The surface this antibody fragment covered on its target, a DUF1801 domain-containing protein from Ruoffia, was mostly helical, with a loop residue at either end of that stretch of sequence. It was also largely polar, mixing acidic, basic and amide side chains with a few greasy ones.

The target sequence was: MATVKTDTTFEVYLNELDEKDQDTIIRLDQMLTKQFGRDNRNIWEGKFWGGSQQQIIGYGEIPIKGKTDETWFMVGLARQKAYFSLYVNAVEDKAYLAKKYQDQLGKVKVDSSSISFKQFDDIDLPTLEKVFNIAYRQWLKIKQ

The starting heavy and light variable domains were: VH: QVQLQESGAEVMKPGASVKISCKATGYTPNYYYMEWVKQRPGHGLEWIGEITMLTLVPYYNEKFKGKATFTADTSSNTAYMQLSSLTSEDSAVYYCARTLRGIAYWGQGTTLTVSS VL: DIELTQSPATLSVTPGDSVSLSCRASQSISKVLHWYQQKSHESPRLLIKYATQSMSGIPSRFSGSGSGTDFTLSINSVETEDFGMYFCQQTNKLPYTFGGGTKLEIK

Structure prediction before any mutation:
């Protein structure tokens, strides 16, 4: 289903959240922007994976082959109704990083490329930082 | 409630460097931004840039790259701005601030005077 | 960089007058514009965030409106404590920028 990079800013996204949720998003964003840089953070909108309309904060824009108006992101971050989601589109040893590292990520639920959790303290930060670094390095190769 | 306390006024000679501090108290600051703003008569307010307090990554307004350098000490919740190669154009009041998400906390301002 | 143009540069009014202060952006900034008051020898004080959202403790005579490129701060029935400088700021895109200010002074 079509998803598009938008002109919505991170600040507008944050303004829609409760203060506690803003705290979690900001902390993850700072980890992601440390790797990807702020210039490579954007907001995507659309129906993702056949679901309802939503917004995802995307880090590291990836072109979609055969598309001129649609792009993807190496890492996505979103507040869902009852939890937070990270989407890591990097692969290592024929598995998504989320799957490969799922036993080390803490109190998370992994499904394909996604990592779902209820609060920031559920995540093992050293492992997450490693996952973000690997994803960033793969993104750099694609960007070339 | 967050309170931002800046270091005291400075009188400096051209070519010198100065380091201004900004200590945050109250709220847990390790996941928010510390921002820096310059105010001169006739030039209004200029955003110099910011530093992330969790990851210590600075972002500089291009106008101030090479002039300003941001650092921080997370153990003391203190951010620093160093201004190098001072000229009379650097004479101003400098604020540390936090303006992201419409939350606005400002330091009391640090007056820098650069005179020959 | 997004330029913010404030007008007028100076407003001379009598307490009890109602005034409007303008802030115009060089490109759309959605609603990501904030209004500050600064009195002599003080730090700026946030009045309105995101164009229309009044901060806690701000008198109801202050209100903000606008979206896109044209924004207004309105003060109904100016009081003597309202005299000073007013700045707009956008935080929609880096680098963040401020308007040049409007001075509200007693006639």
């Amino acid at each position: 289903m079509a998803t598009v990079k938008t002109d919505t800013t991170f600040e507008v996204y944050l303004n829609e959240l409760d203060e506690k949720d803003q705290d979690t998003i900001i902390r993850l964003d700072q980890m992601l922007t440390k790797q990807f840089g702020r210039d490579n953070r954007n907001i995507w909108e659309g129906k993702f994976w056949g679901g309802s309309q939503q917004q995802i904060i995307g880090y590291g824009e990836i072109p979609i082959k055969g598309k001129t108006d649609e792009t993807w992101f190496m890492v996505g971050l979103a507040r869902q109704k009852a939890y937070f989601s990270l989407y890591v589109n990097a692969v290592e040893d024929k598995a998504y990083l989320a799957k490969k590292y799922q036993d080390q990520l803490g109190k998370v639920k992994v499904d394909s490329s996604s990592i779902s959790f209820k609060q920031f303290d559920d995540i093992d930060l050293p492992t997450l930082e490693k996952v973000f670094n690997i994803a960033y390095r793969q993104w750099l190769k694609i960007k070339q | 409630q967050v309170q931002l306390q800046e270091s005291g006024a400075e009188v400096m000679k051209p070519g010198a460097s100065v380091k201004i501090s900004c200590k945050a108290t109250g709220y847990t600051p390790n996941y928010y931004y510390m921002e820096w703003v310059k105010q001169r008569p006739g030039h209004g307010l200029e955003w110099i840039g910011e530093i992330t307090m969790l990851t210590l990554v600075p972002y500089y307004n291009e106008k101030f790259k090479g002039k300003a350098t941001f650092t921080a000490d997370t153990s003391s919740n203190t951010a620093y701005m160093q201004l190098s190669s001072l000229t009379s154009e650097d004479s101003a009041v400098y604020y540390c601030a936090r303006t992201l998400r419409g939350i606005a906390y400002w330091g009391q301002g640090t007056t820098l005077t650069v005179s020959s | 960089d997004i330029e913010l143009t404030q007008s007028p540069a100076t407003l001379s009014v009598t307490p009890g007058d109602s005034v409007s202060l303008s802030c115009r952006a060089s490109q759309s900034i959605s609603k990501v514009l904030h209004w500050y008051q600064q009195k002599s020898h003080e730090s700026p004080r946030l009045l309105i965030k995101y164009a229309t959202q009044s901060m806690s403790g701000i008198p109801s005579r202050f209100s903000g409106s606008g979206s896109g490129t044209d924004f207004t701060l309105s003060i109904n029935s100016v009081e003597t404590e309202d005299f000073g400088m007013y700045f707009c700021q956008q935080t929609n895109k880096l680098p963040y920028t401020f308007g040049g200010g409007t001075k509200l002074e007693i006639k």

Residues are numbered sequentially along each chain, not by an antibody convention. The structures and outcomes here all came from computer models, and none was checked at the bench.

In the starting design, heavy CDR-H1 and CDR-H2 lay against target R27, Q30 and K34, and heavy E50 formed a salt bridge with target R38. The light chain met target T9, E11 and N15. Each variant was built on the best design so far, called the template, and compared with it.

When heavy M53Y and heavy V57E were introduced, the predicted complex with the target was far weaker. Both sat in CDR-H2, where the methionine had grazed target Q30 and the valine had rested against target K34. A glutamate near a lysine might look attractive, but the variant could not be placed on the target with confidence, leaving no contacts to show which replacement was responsible.

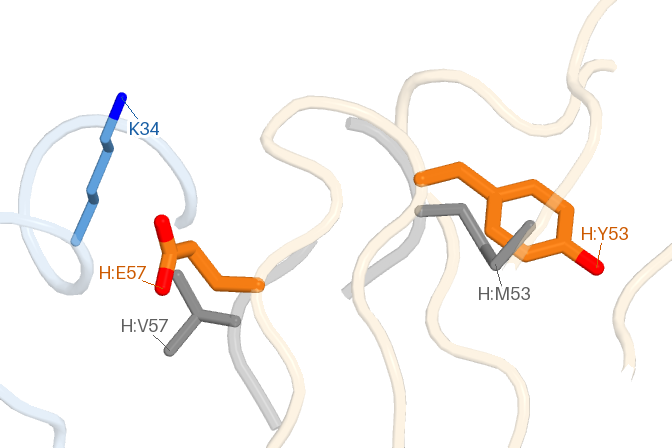
Heavy V57E and M53Y near target K34, with old side chains in gray, new ones in orange and target residues in blue. Only one of the repeated predictions is pictured each time, with dashes for its possible hydrogen bonds; only those that persist from model to model count as bonds in the text.

Owing to heavy V57T and light T91I, the modelled complex strengthened. Threonine, shaped like valine but more polar, only brushed target K34. In CDR-L3, the isoleucine packed against target E11, which the old threonine had hardly reached, perhaps because a larger nonpolar side chain suited the glutamate's carbon stem. Heavy Y33 also settled against target Q30, and heavy Y59 gained a hydrogen bond to target T33. The credit could not be divided, and both replacements entered the template.

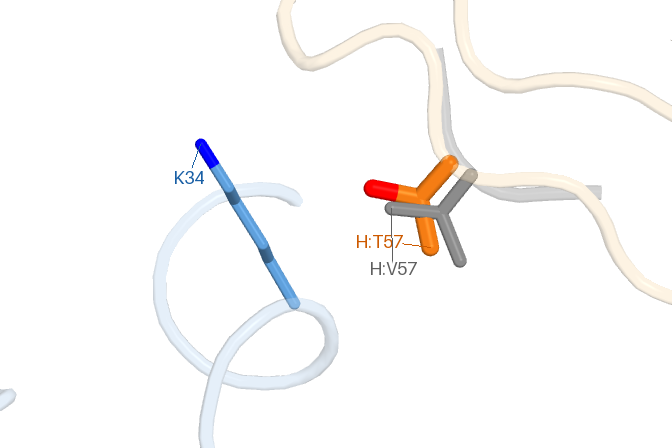
Heavy V57T beside target K34.

The thing to know about heavy Y31L with heavy E50I is that the pair was predicted to weaken the interaction greatly. In the template, Y31 of CDR-H1 lay against target D23 and R27, hydrogen-bonded to D23 and made a backbone hydrogen bond to target Q30. E50 of CDR-H2 paired with target R38. No reliable pose emerged for the variant, plausibly because the aliphatic replacements could supply neither the hydroxyl nor the negative charge.

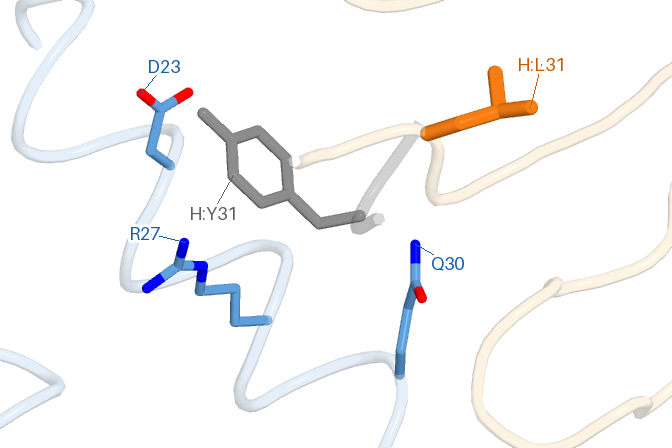
Heavy Y31L, laid onto the template's pose, with target D23, R27 and Q30.

Against the target, the light V32H variant was predicted to perform much worse than the template. The CDR-L1 valine had packed against target E11, whereas histidine lay against target V12 instead, and heavy Y59 lost its bond to target T33. This lone replacement suggested that a compact, nonpolar side chain fitted beside E11 better than a polar ring.

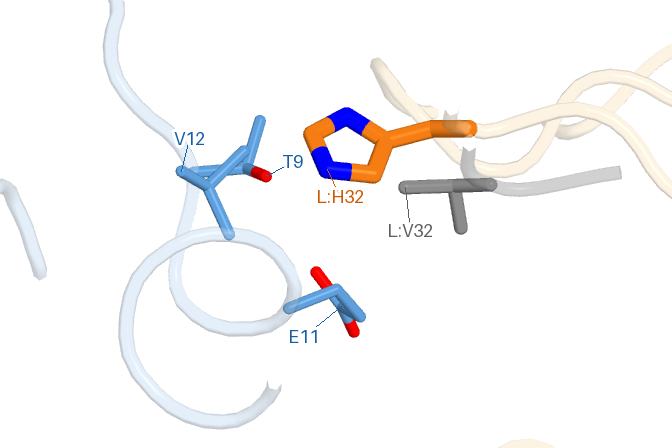
Light V32H with target T9, E11 and V12.

Following light Q53K, the modelled complex was more stable. Glutamine at this CDR-L2 position had scarcely reached target N15, while the longer, flexible lysine hydrogen-bonded to it. That bond was a likely source of the gain, which came even though heavy Y59 let go of target T33. The lysine joined the template.

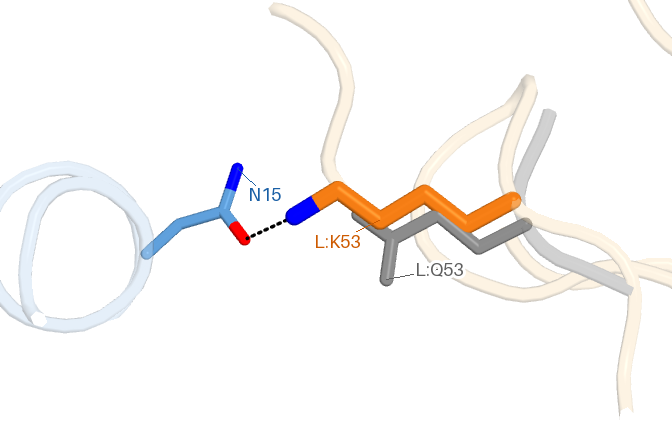
Light Q53K beside target N15.

When heavy Y31F and light V32F were introduced, the predicted complex was much weaker. Without its hydroxyl, heavy residue 31 kept no steady hold on the target, although neighboring heavy Y32 picked up target D23 and I26. The light-chain phenylalanine spread across target E11, V12 and N15. Meanwhile light K53 lost its bond to target N15, light Y96 lost one to target R38, and heavy R101 left target E19. The ring touched more of the target than valine had, but may have crowded its neighbors. Either replacement could have done the damage, and the template stayed as it was.

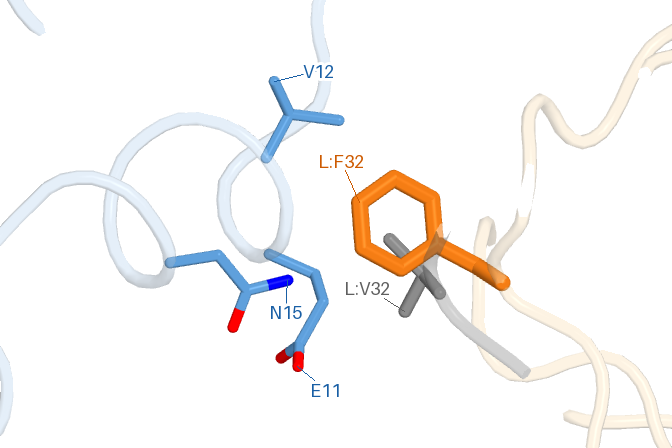
Light V32F with target E11, V12 and N15.

Owing to light L94T and light Y96K, the computed complex strengthened. Both CDR-L3 residues had engaged target R38, the leucine by packing and the tyrosine by a hydrogen bond. Afterward the threonine only skimmed R38 and the lysine had no consistent target contact, while heavy Y59 regained its bond to target T33. These mostly diminished contacts did not readily explain the improvement. Both replacements were carried forward.

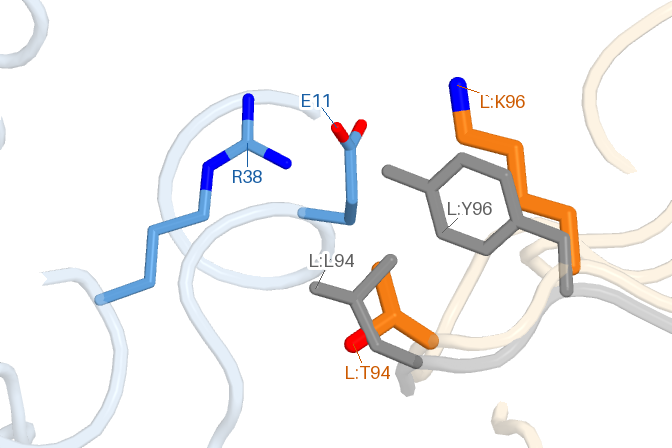
Light L94T and Y96K with target E11 and R38.

The thing to know about heavy Y59K with light N92T is that the combination sharply weakened the predicted interaction. The CDR-H2 tyrosine had bonded to target T33 and packed against target R38. Lysine made only glancing contact with R38, whose positive charge it shared. In CDR-L3, threonine still touched target T9 but lacked the asparagine's hydrogen bond to it. Heavy Y31 and light I91 gained some packing and heavy Y33 and light K93 lost some, but the missing polar contacts seemed a likelier explanation.

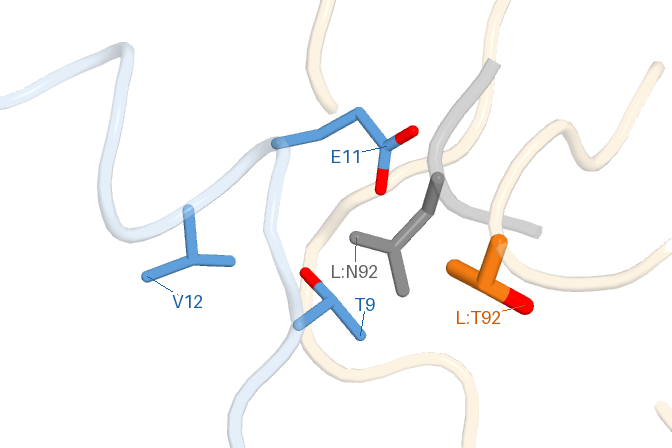
Light N92T with target T9, E11 and V12.

Against the target, the variant with heavy Y33R and heavy E50D was predicted to perform worse than the template. The shorter aspartate preserved the salt bridge to target R38. The CDR-H1 tyrosine, however, had covered target I26 and Q30, and arginine traded that packing for a positive charge close to R38. Repulsion was a reasonable suspect, though the aspartate was never tried alone.

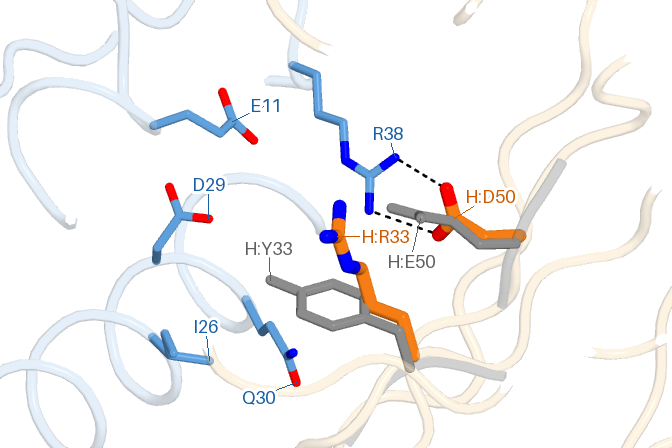
Heavy Y33R and E50D with target E11, I26, D29, Q30 and R38.

Following heavy Y31K and heavy Y33T, the modelled complex was less stable. Lysine reproduced much of what Y31 had done, lying along target D23 and R27 and keeping the backbone bond to target Q30, and it formed a salt bridge with D23. The small threonine lost target I26 and hardly reached Q30. New packing by heavy T55 on target M31 and light I91 on target E11 did not make up the difference. The contacts pointed toward the missing ring at heavy 33, without proving the lysine harmless.

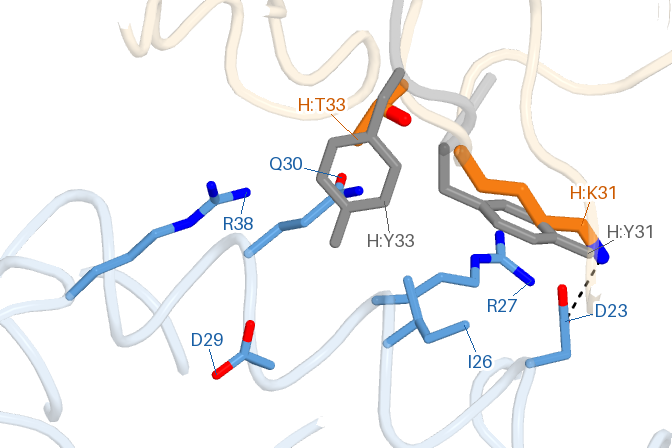
Heavy Y31K and Y33T with target D23, I26, R27, D29, Q30 and R38.

When heavy Y59S and light V32D were introduced, the predicted complex was far weaker. The binder shifted on the target, with serine still touching target R38 but no longer bonding to target T33. Aspartate sat against target V12 instead of E11, possibly pushed away by the glutamate's like charge. Light N92 came off target T9 and heavy Y33 off target I26, so the disturbance extended beyond the replaced residues.

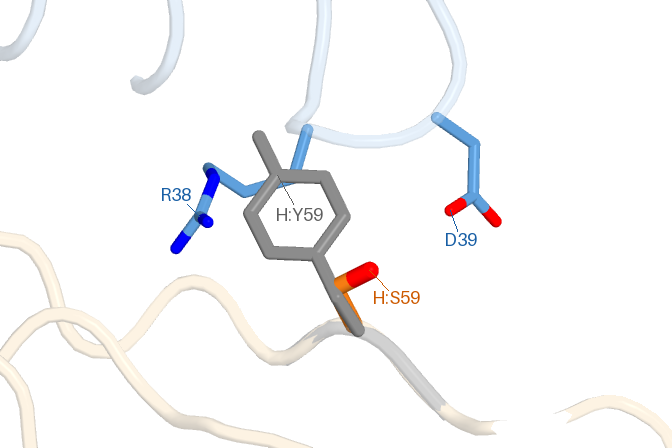
Heavy Y59S with target R38 and D39, with the old binder laid onto the new pose.

Owing to heavy T52N, the modelled complex weakened greatly. Asparagine packed against target Q30 just as threonine had, but the surrounding contacts suffered: heavy Y33 lost target I26, heavy L54 lost target R27, and heavy T55 lost Q30. The branched threonine may have helped hold CDR-H2 in the shape its neighbors needed.

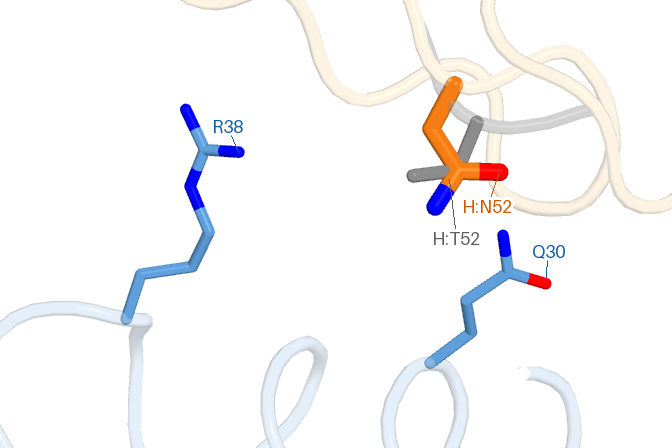
Heavy T52N with target Q30 and R38.

The thing to know about heavy N30F with light Y50N is that together they weakened the predicted interaction. In CDR-H1, the asparagine had made no lasting contact, and phenylalanine only grazed target R27. In CDR-L2, the tyrosine's packing on target N15 gave way to a hydrogen bond. Heavy Y32 also gained contacts with target D23 and I26, and heavy L54 a backbone bond to target Q30. With so much gained, the contacts left the decline largely unexplained, although the light-chain ring may have been worth more than a bond that had to compete with water.

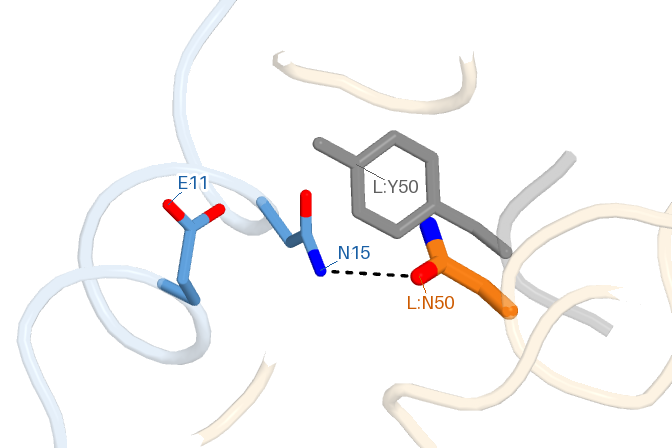
Light Y50N with target E11 and N15.

Against the target, the heavy T57P variant was predicted to perform far worse than the template. Threonine had made only slight contact with target K34, yet with proline no trustworthy pose was found. Proline restricts the backbone and lacks an amide hydrogen, so it may have distorted CDR-H2.

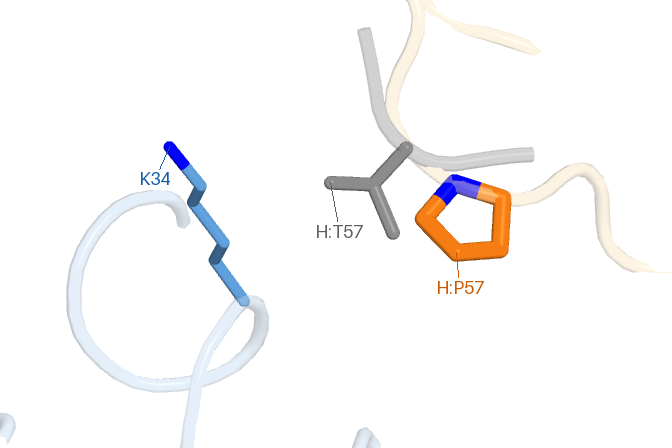
Heavy T57P beside target K34.

The best design overall carried heavy V57T and light Q53K, T91I, L94T and Y96K. It was predicted to bind far better than the start, with a confidently modelled interface.

Its sequences were: VH: QVQLQESGAEVMKPGASVKISCKATGYTPNYYYMEWVKQRPGHGLEWIGEITMLTLTPYYNEKFKGKATFTADTSSNTAYMQLSSLTSEDSAVYYCARTLRGIAYWGQGTTLTVSS VL: DIELTQSPATLSVTPGDSVSLSCRASQSISKVLHWYQQKSHESPRLLIKYATKSMSGIPSRFSGSGSGTDFTLSINSVETEDFGMYFCQQINKTPKTFGGGTKLEIK

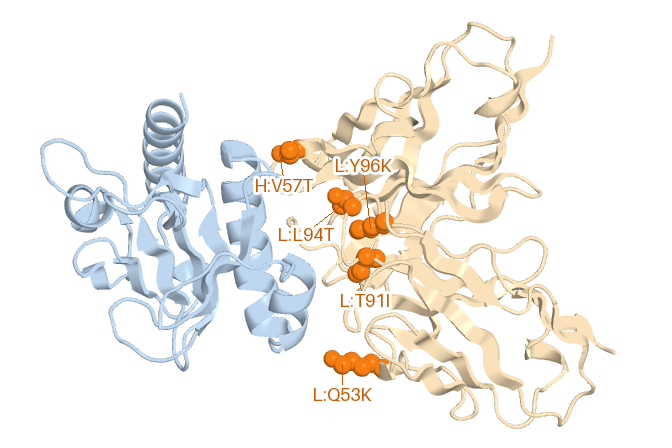
The whole final complex, with the target in pale blue, the binder in pale orange and the side chains that differ from the start as orange spheres.

The predictions favored a heavy chain that covered the helical surface from target D23 to K34. That meant tyrosine at heavy 31, bonding to D23, an aromatic ring at heavy 33 over I26 and Q30, and threonine at heavy 52 alongside heavy L54 and T55. Target R38 was best met by the acid of heavy E50 and the ring of heavy Y59, while heavy R101 paired with target D23. On the light chain, they favored a small nonpolar residue at 32 against target E11, asparagine at 92 for target T9, and tyrosine at 50 and lysine at 53 near target N15. The bond from that lysine and the packing of light I91 were not steady features of the final model.

The models argued against rings or an acid at light 32, asparagine at heavy 52, proline at heavy 57, and positive charge at heavy 33 or 59 near target R38. Only light Q53K and V32H and heavy T52N and T57P were tried alone, so the other preferences remained more tentative.